# Shaping a minibinder against an FMN-binding regulator

The starting design is a 63-residue minibinder whose chain runs through two helices, a strand and a third helix. It has no reliably predicted position on its target, an FMN-binding negative transcriptional regulator from Alteromonadales. All structures and binding changes here come from a computational model judging predicted interfaces, not from measurement.

Target sequence, possibly one domain of the protein: MEQFSFGVIVSNIEGLEASHLPFMLDRGHGNKGRLLCHFAKANPQWKDLAEREVLVVFSGPHSYISPSWYANYPAVPTWNYSAVHVKGMVKISSKQDTAQLVKNMSAKYEPDLLDKHDIMSPEVIDKLSGAIVGLSIEISEIQGKFKLGQHRKIDDQQGVFKALSESDHNDAQQLARYMAALGMGLGKV

Starting binder: MTLEEFLEFAKSSAEEDDDEKATFRVEVDFDGDDESATVIRMSMDSALDFLEAYMEGRFPEEF

The two are predicted to dock like this:
């Protein structure tokens, strides 16, 4: 299953800055939840973010949509896509929370890695924790964005889904799989 | 759960409204006009269910 948890954190404190990071969602924090991430201490973006609002963007599948795939003409080309935007207030995490986040992220992608001390020793984890800074983003707003052709005529949708599914382009196939999973834009009666 | 089923659930939850808001923007594509969008307000709890599922590349199974 494709995951969309590798996002972009955007800030505009003294100019626009962005970083590409993996995130985790902590639903157990308050009644609004928070996103968790970590920066290398050398990355300057985090240094001015305490108590500031940021935008986090999670990008899903996207693809060019040819008007030649429709049954109804004339038409124009477009791009279909999905994305989620999250706004929230940044808090700098403690060293203990940062270390726990590193462990939790490791376990998410490789559950047994923390037990393989010859590969990743407790000493290396401690050293890593000293070179990074954890951030949380206390969520205030979530926006989902979906443009999947869902309002087009049935035969247009059928042509698009067929073309995306049969395409050699990975982007098109990824979008088609996502559309099928959502049940949107398929041209089903 | 399909996206269409999720949108119907979200509309029902939003009608009960609370002090905190999240939006779910569904963009539409009219013949030659793709600037319009359907904006659906939902509770923060429903939006968090969606965010969690989206980040994992899936859709919420239950609400």
């Amino acid at each position: 299953m494709e995951q969309f948890s590798f996002g972009v954190i955007v800030s505009n404190i003294e100019g626009l800055e962005a970083s590409h990071l993996p995130f985790m969602l902590d639903r157990g924090h308050g009644n609004k939840g928070r996103l968790l991430c970590h920066f290398a201490k050398a990355n300057p973006q985090w240094k001015d973010l305490a108590e500031r609002e940021v935008l986090v963007v999670f990008s899903g599948p996207h693809s060019y949509i040819s008007p030649s795939w429709y049954a109804n003409y004339p038409a124009v080309p477009t791009w279909n896509y999905s994305a989620v935007h999250v706004k929230g207030m940044v808090k700098i995490s403690s060293k203990q929370d940062t270390a726990q986040l590193v462990k939790n992220m490791s376990a998410k992608y490789e559950p047994d890695l923390l037990d393989k001390h010859d590969i990743m020793s407790p000493e290396v984890i401690d050293k890593l924790s000293g070179a990074i800074v954890g951030l949380s983003i206390e969520i205030s707003e979530i926006q989902g964005k979906f443009k999947l052709g869902q309002h087009r005529k049935i035969d247009d949708q059928q042509g698009v889904f067929k073309a995306l599914s049969e395409s050699d382009h990975n982007d098109a196939q990824q979008l088609a799989r996502y559309m099928a999973a959502l049940g949107m834009g398929l041209g089903k009666v | 759960m399909t996206l269409e089923e999720f949108l119907e659930f979200a509309k029902s939850s939003a009608e009960e409204d609370d002090d905190e808001k999240a939006t779910f923007r569904v963009e539409v594509d009219f013949d030659g006009d793709d600037e319009s969008a359907t904006v659906i307000r939902m509770s923060m709890d429903s939006a968090l269910d969606f965010l969690e599922a989206y980040m994992e590349g899936r859709f919420p199974e239950e609400f």

Each step makes a few changes to the parent sequence, meaning the best design so far, and is compared with it. Changes always refer to the binder, and target residues are identified as such.

## 1. M44Y/G57Y

The predicted effect of M44Y/G57Y is neutral. Tyrosines replace a flexible methionine in the third helix and a glycine in the following loop. Neither version settles into a dependable placement, so no contact can be assigned to the new rings. The starting design remains the parent sequence.

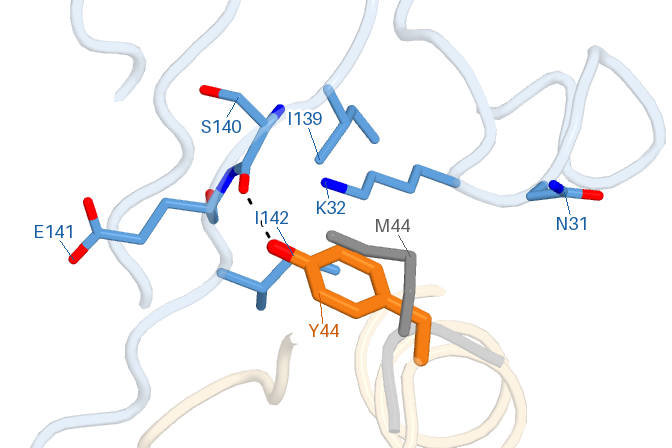
M44Y, with the old side chain in gray, the new one in orange, and target N31, K32 and I139 to I142 in blue. Here and below, any dashes link polar atoms that lie close in one sampled model; the discussion ignores those that don't recur across predictions.

## 2. E4N/E52Q

E4N/E52Q makes essentially no predicted difference. Both changes exchange a negative charge for an amide. In the first helix, binder N4 grazes target M184, while Q52 in the third rests against target L25 and hydrogen-bonds to target R27. Contacts can now be described, but they bring no clear advantage, and the changes are dropped.

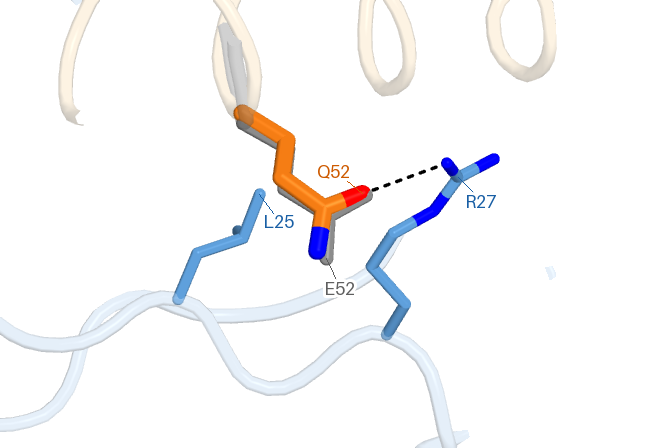
E52Q beside target L25 and R27.

## 3. A47L/L51A

A47L/L51A has a negative predicted effect and is discarded. The pair moves a bulky hydrophobic side chain one turn back along the third helix. Crowding at position 47 or lost bulk at 51 could be responsible, but with both placements uncertain, contacts offer no explanation.

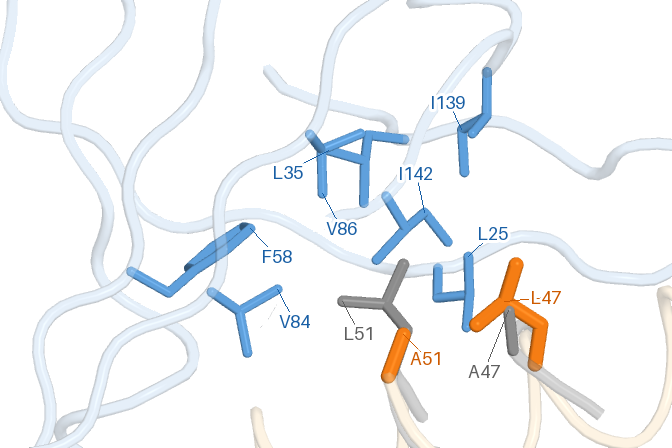
A47L and L51A with target L25, L35, F58, V84, V86, I139 and I142.

## 4. E20Y/R25E/D49E

For E20Y/R25E/D49E, the predicted effect is neutral. The second helix gains an aromatic ring, a strand charge is reversed, and an acidic side chain in the third helix grows longer. The binder's position stays unresolved, and the parent sequence stands.

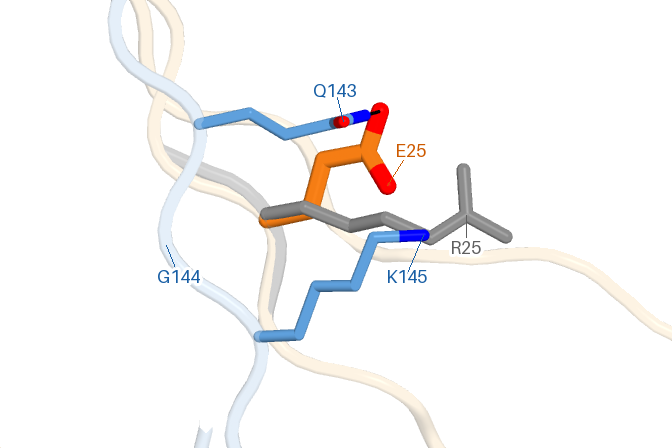
R25E near target Q143, G144 and K145.

## 5. L3F/M44R

With L3F/M44R, the predicted effect is positive. The previously unsettled binder now takes up a defined position. Its F3, in the first helix, lies against target F146, L182 and M184 and forms a backbone hydrogen bond with that leucine. Its R44 lies along target N31 and K32, hydrogen-bonding to the asparagine's backbone.

A phenyl ring plausibly suits the hydrophobic patch, and arginine is a long hydrogen-bond donor, but their contributions cannot be separated. Both enter the parent sequence.

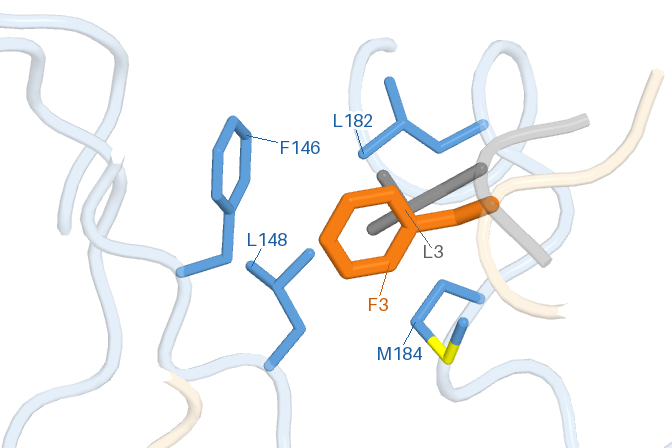
L3F with target F146, L148, L182 and M184.

## 6. Y54K/E56Q

The predicted effect of Y54K/E56Q, both in the third helix, is negative. In the parent sequence, Y54 nestles among target F4, F58, S82, A83, V84 and F146, with hydrogen bonds to target G60, S82 and A83. Binder E56 only skims the target's N-terminus.

The variant has no dependable placement and is set aside. Lysine cannot reproduce a flat ring tipped with a hydroxyl, so Y54K is the likelier cause, although it is not tested alone.

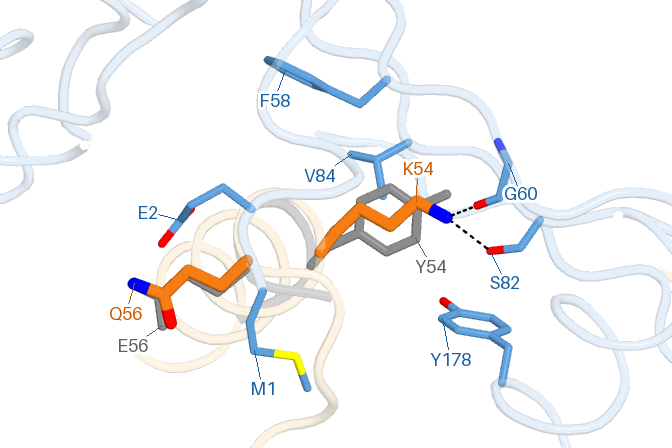
Y54K and E56Q with target M1, E2, F58, G60, S82, V84 and Y178.

## 7. R44Q/F50H

R44Q/F50H gives a negative predicted effect. Before the changes, binder R44 meets target N31 and K32, and F50, also in the third helix, sits against target V84 and F146. Afterwards the binder's position is uncertain. The more polar histidine may suit those hydrophobic neighbors poorly, though this step alone cannot exclude R44Q. Neither is kept.

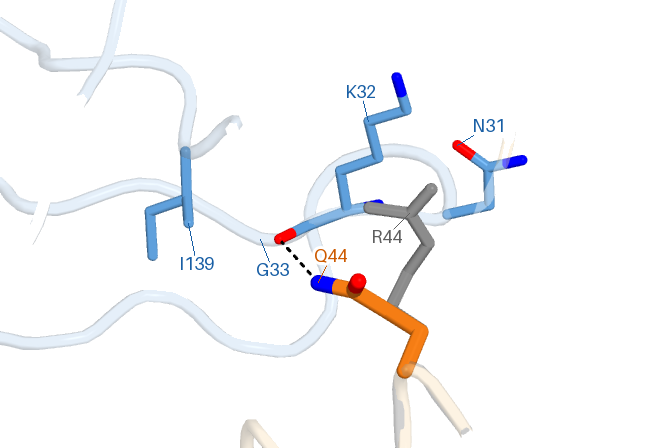
R44Q near target N31, K32, G33 and I139.

## 8. R25Q/R44Q

R25Q/R44Q comes out neutral in the prediction, leaving the parent sequence unchanged. Strand position 25 trades a salt bridge to target E141 and backbone bonds to target I142 and G144 for a hydrogen bond to target Q143. Binder Q44 still reaches target K32 and bonds to its backbone. Elsewhere, binder F59 replaces F3 against target F146.

Since R44Q is tolerated here, F50H becomes the more probable source of the loss in step 7.

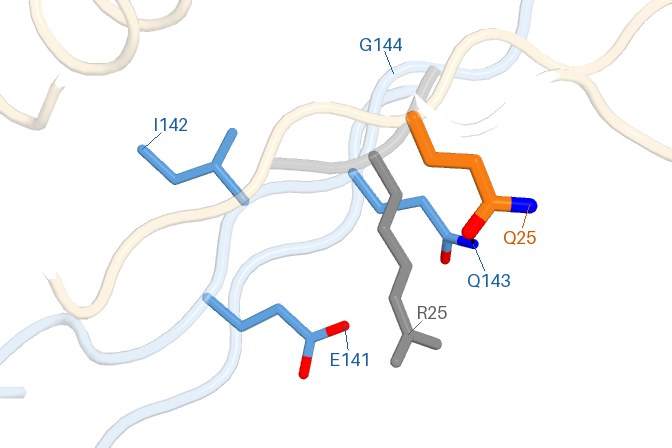
R25Q alongside target E141, I142, Q143 and G144.

## 9. F59L/P60G

A positive predicted effect follows from F59L/P60G, and both changes are carried forward. Neither original residue in this terminal loop has a consistent target partner. Now binder L59 fits against target F146 and L182, and G60 brushes target M1, A181 and L182. Binder L48 also gains contact with target R27, while Y54 loses part of its contact with target S82.

Replacing rigid proline with glycine may let the loop bring leucine onto the hydrophobic patch.

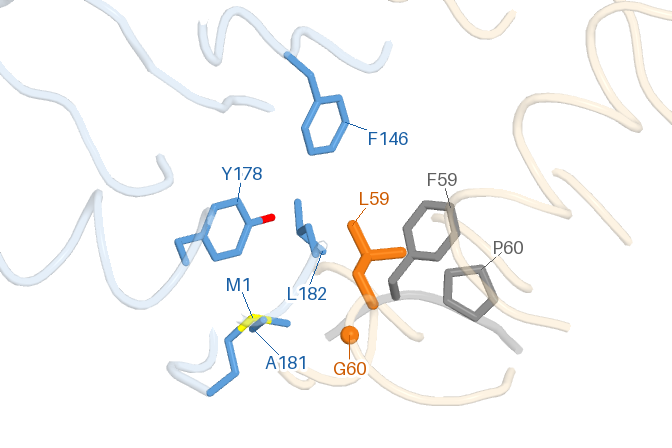
F59L and P60G with target M1, F146, Y178, A181 and L182.

## 10. E27R/F50P

The predicted effect of E27R/F50P is strongly negative. In the parent sequence, strand residue E27 lightly meets target Q143 to K145, while F50 lies against target V84, I142, G144 and F146. The variant loses its defined placement and is discarded.

Proline removes the ring and lacks the backbone NH that a helix uses for hydrogen bonding. That is a plausible cause, though the charge reversal may contribute.

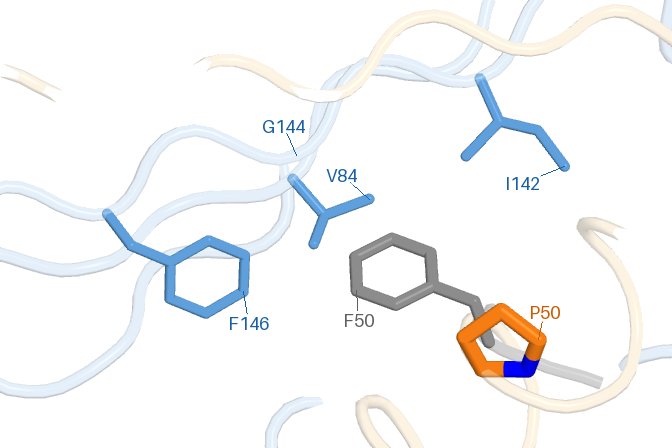
F50P with target V84, I142, G144 and F146.

## 11. F24Y/R25F/R58K

F24Y/R25F/R58K has a positive predicted effect. Binder F24 lies against target I139, E141 and I142, whereas Y24 meets target S140 and I142 and forms a backbone bond with the latter. Binder R25 makes only glancing contact in the current parent sequence, but F25 bonds to target I142 through its backbone and rests on target Q143 and G144. Loop position 58 grazes target M1 either way.

Aromatic residues favor extended conformations, so better strand pairing is a reasonable inference. All the changes are kept, despite lost hydrogen bonds at binder D45 and M55.

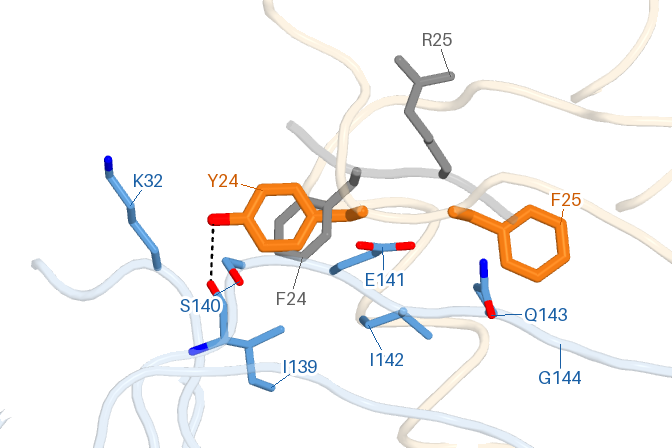
F24Y and R25F beside target K32 and I139 to G144.

## 12. V28L/A37P

For V28L/A37P the predicted effect is positive, giving a new parent sequence. Strand residue L28 skims target F146 and Q150, as valine does, and just reaches target M184. Loop position 37 has no lasting target contact in either form.

These local contacts explain little. However, binder D29 and D31 gain backbone hydrogen bonds to target Q150 and H151, respectively, suggesting that the loop after the strand sits more favorably.

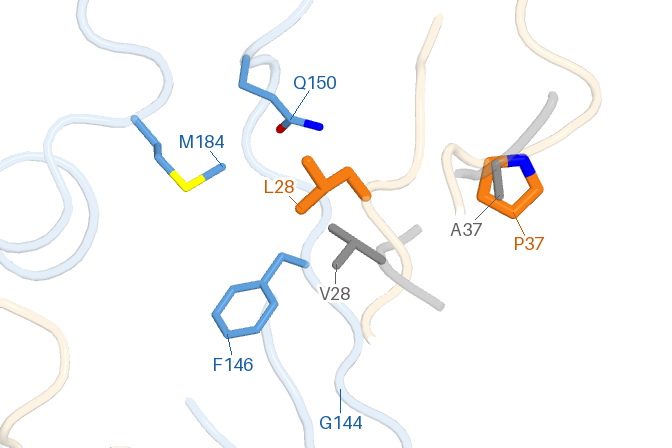
V28L and A37P with target G144, F146, Q150 and M184.

## 13. L28D/Y54V

L28D/Y54V produces a large negative predicted effect and is dropped. Binder V54 still touches target F4 and V84, but lacks tyrosine's contact with target F58 and F146 and its hydrogen bonds to target G60, S82 and A83. Binder D28 gains hydrogen bonds to target Y81 and F146, yet Y24 and F25 lose interactions with target I142.

Together with step 6, this suggests that the site favors tyrosine at position 54, although the new charge at 28 may share the blame.

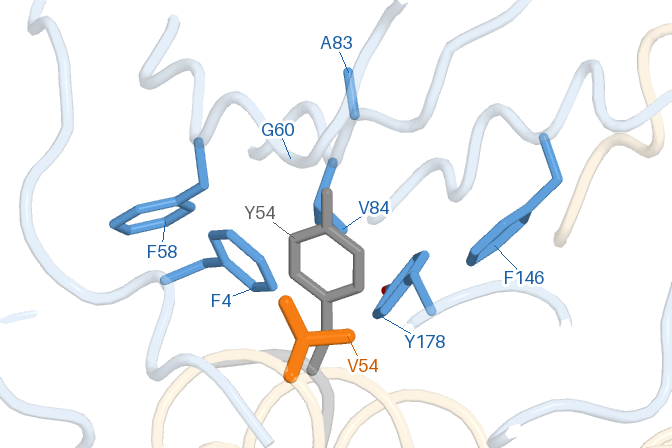
Y54V among target F4, F58, G60, A83, V84, F146 and Y178.

## 14. V26Q/L28N

With V26Q/L28N, the predicted effect is strongly negative. Binder V26 rests on target G144 and F146, whereas Q26 makes backbone bonds to them and a hydrogen bond to target K145. Position 28 remains marginal, and binder Y24 loses its packing against target S140 to I142.

New hydrogen bonds apparently fail to repay the lost packing, perhaps because polar groups must shed water to form them. The parent sequence stands.

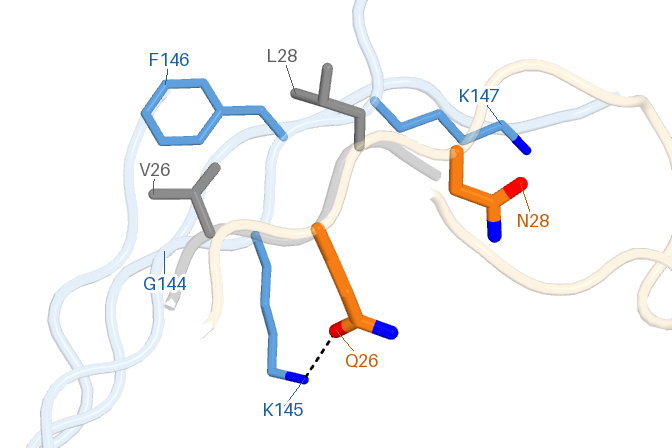
V26Q and L28N with target G144 to K147, the old binder superimposed on the new pose.

## 15. R44F/D49P

R44F/D49P is negative in its predicted effect and is not retained. Binder F44 gives up arginine's hydrogen bond to target N31 and spreads over target K32, I139, S140 and I142. Binder P49 still touches target R27 but cannot form aspartate's salt bridge.

Despite gains elsewhere, binder Y24 and F25 lose interactions with target I142. The new ring may compete with the strand for space, or proline may distort the third helix.

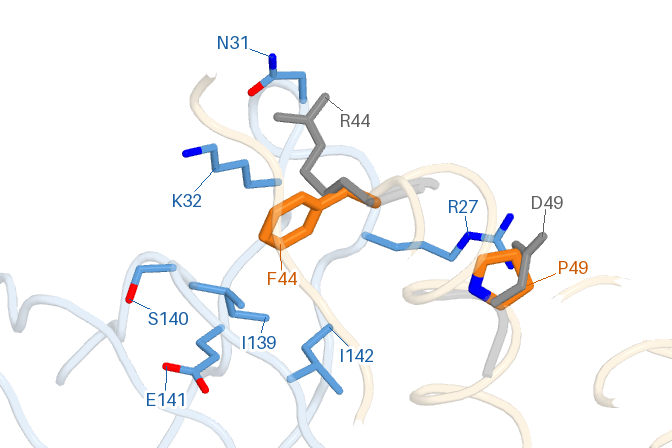
R44F and D49P with target R27, N31, K32 and I139 to I142.

## 16. T23S/D34E

The predicted effect of T23S/D34E is positive, and both changes join the parent sequence. At the end of the second helix, S23 preserves threonine's backbone bond to target I142 and adds contact with target E141. Loop position 34 has no regular partner before or after. Binder E27 gains a hydrogen bond to target Q143, although R44 now sits near the like charge of target K32.

The smaller serine may ease the strand's approach, but an indirect contribution from D34E remains possible.

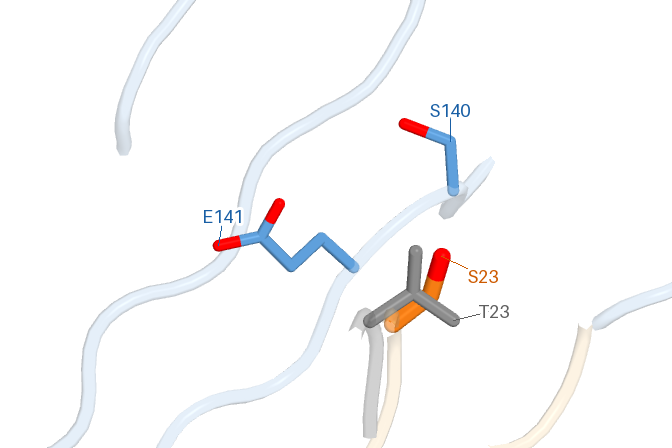
T23S next to target S140 and E141.

## 17. D49I/E56D

D49I/E56D has a neutral predicted effect. In the third helix, I49 loses the salt bridge to target R27 and merely brushes it, while D56 preserves the bridge to target K108. The bridge from position 49 thus seems dispensable, though a new contact between binder D31 and target K147 may compensate. The parent sequence is unchanged.

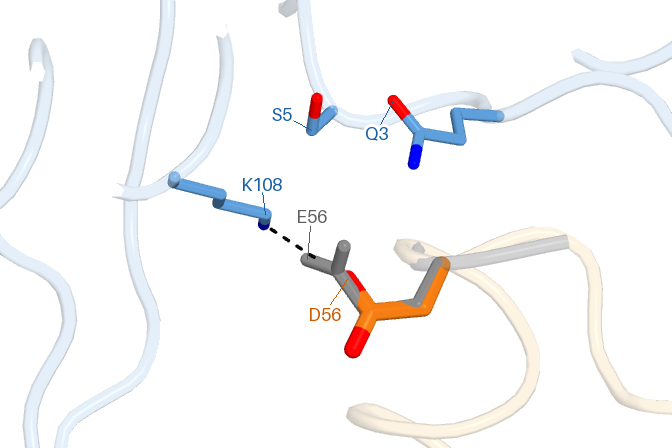
E56D with target Q3, S5 and K108.

## 18. D17A/E20I

For D17A/E20I, the predicted effect is strongly negative. Neither binder D17, in a loop, nor E20, in the second helix, consistently touches the target. The new A17 also stays clear, while I20 grazes target K32, I139, S140 and I142. The binder shifts, and its S23 and Y24 lose packing around target E141.

The acidic residues may support the local shape that presents the strand, though the contacts do not establish this. Both changes are discarded.

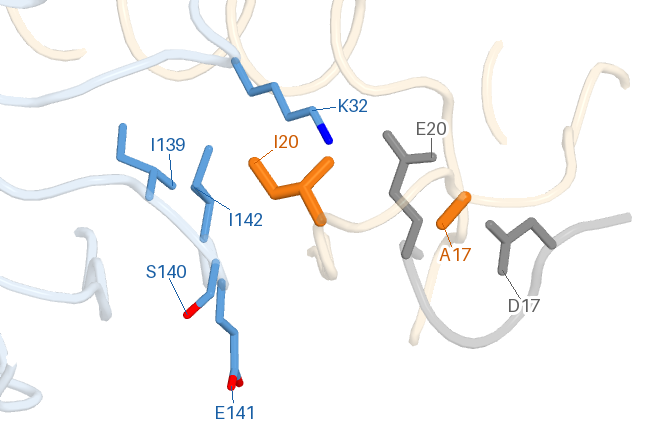
D17A and E20I with target K32 and I139 to I142, the old binder superimposed on the new pose.

## The resulting design

The best design overall comes from step 16. It carries L3F/T23S/F24Y/R25F/V28L/D34E/A37P/M44R/R58K/F59L/P60G, has a confidently modelled interface, and fares far better than the start in the predictions.

Final binder: MTFEEFLEFAKSSAEEDDDEKASYFVELDFDGDEESPTVIRMSRDSALDFLEAYMEGKLGEEF

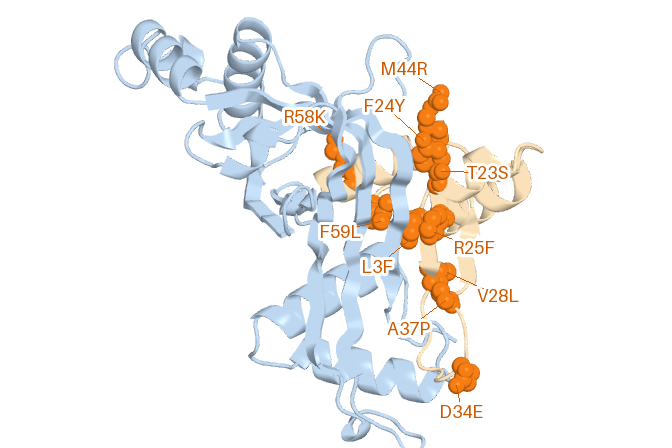
The final complex, with the target in pale blue, the binder in pale orange, and side chains that differ from the start as orange spheres.

## What this target wants from a binder

The predictions favor a binder strand paired with the backbone of target I142 to F146. Serine at binder position 23, aromatics at 24 and 25, and hydrophobic residues at 26 and 28 suit this arrangement. Beyond it, an acidic residue at 31 complements target K147 and R152.

They also favor a helix with a hydrophobic face. Binder F50, L51 and M55 cover a surface that includes target L25, F58, V84 and I142, while Y54 supplies both a ring and hydrogen bonding. Binder F3 and L59 add nonpolar contact with target F146 and L182. Around this core, acidic residues at 49, 52 and 56 meet target R27 or K108, though the charge at 49 appears optional. Position 44 accepts a long polar side chain.

Because the changes come in groups, the cautions are inferences. The predictions argue against replacing the rings at binder positions 50 and 54, putting proline in the third helix, making 26 and 28 polar, or swapping the acids at 17 and 20 for hydrophobic residues.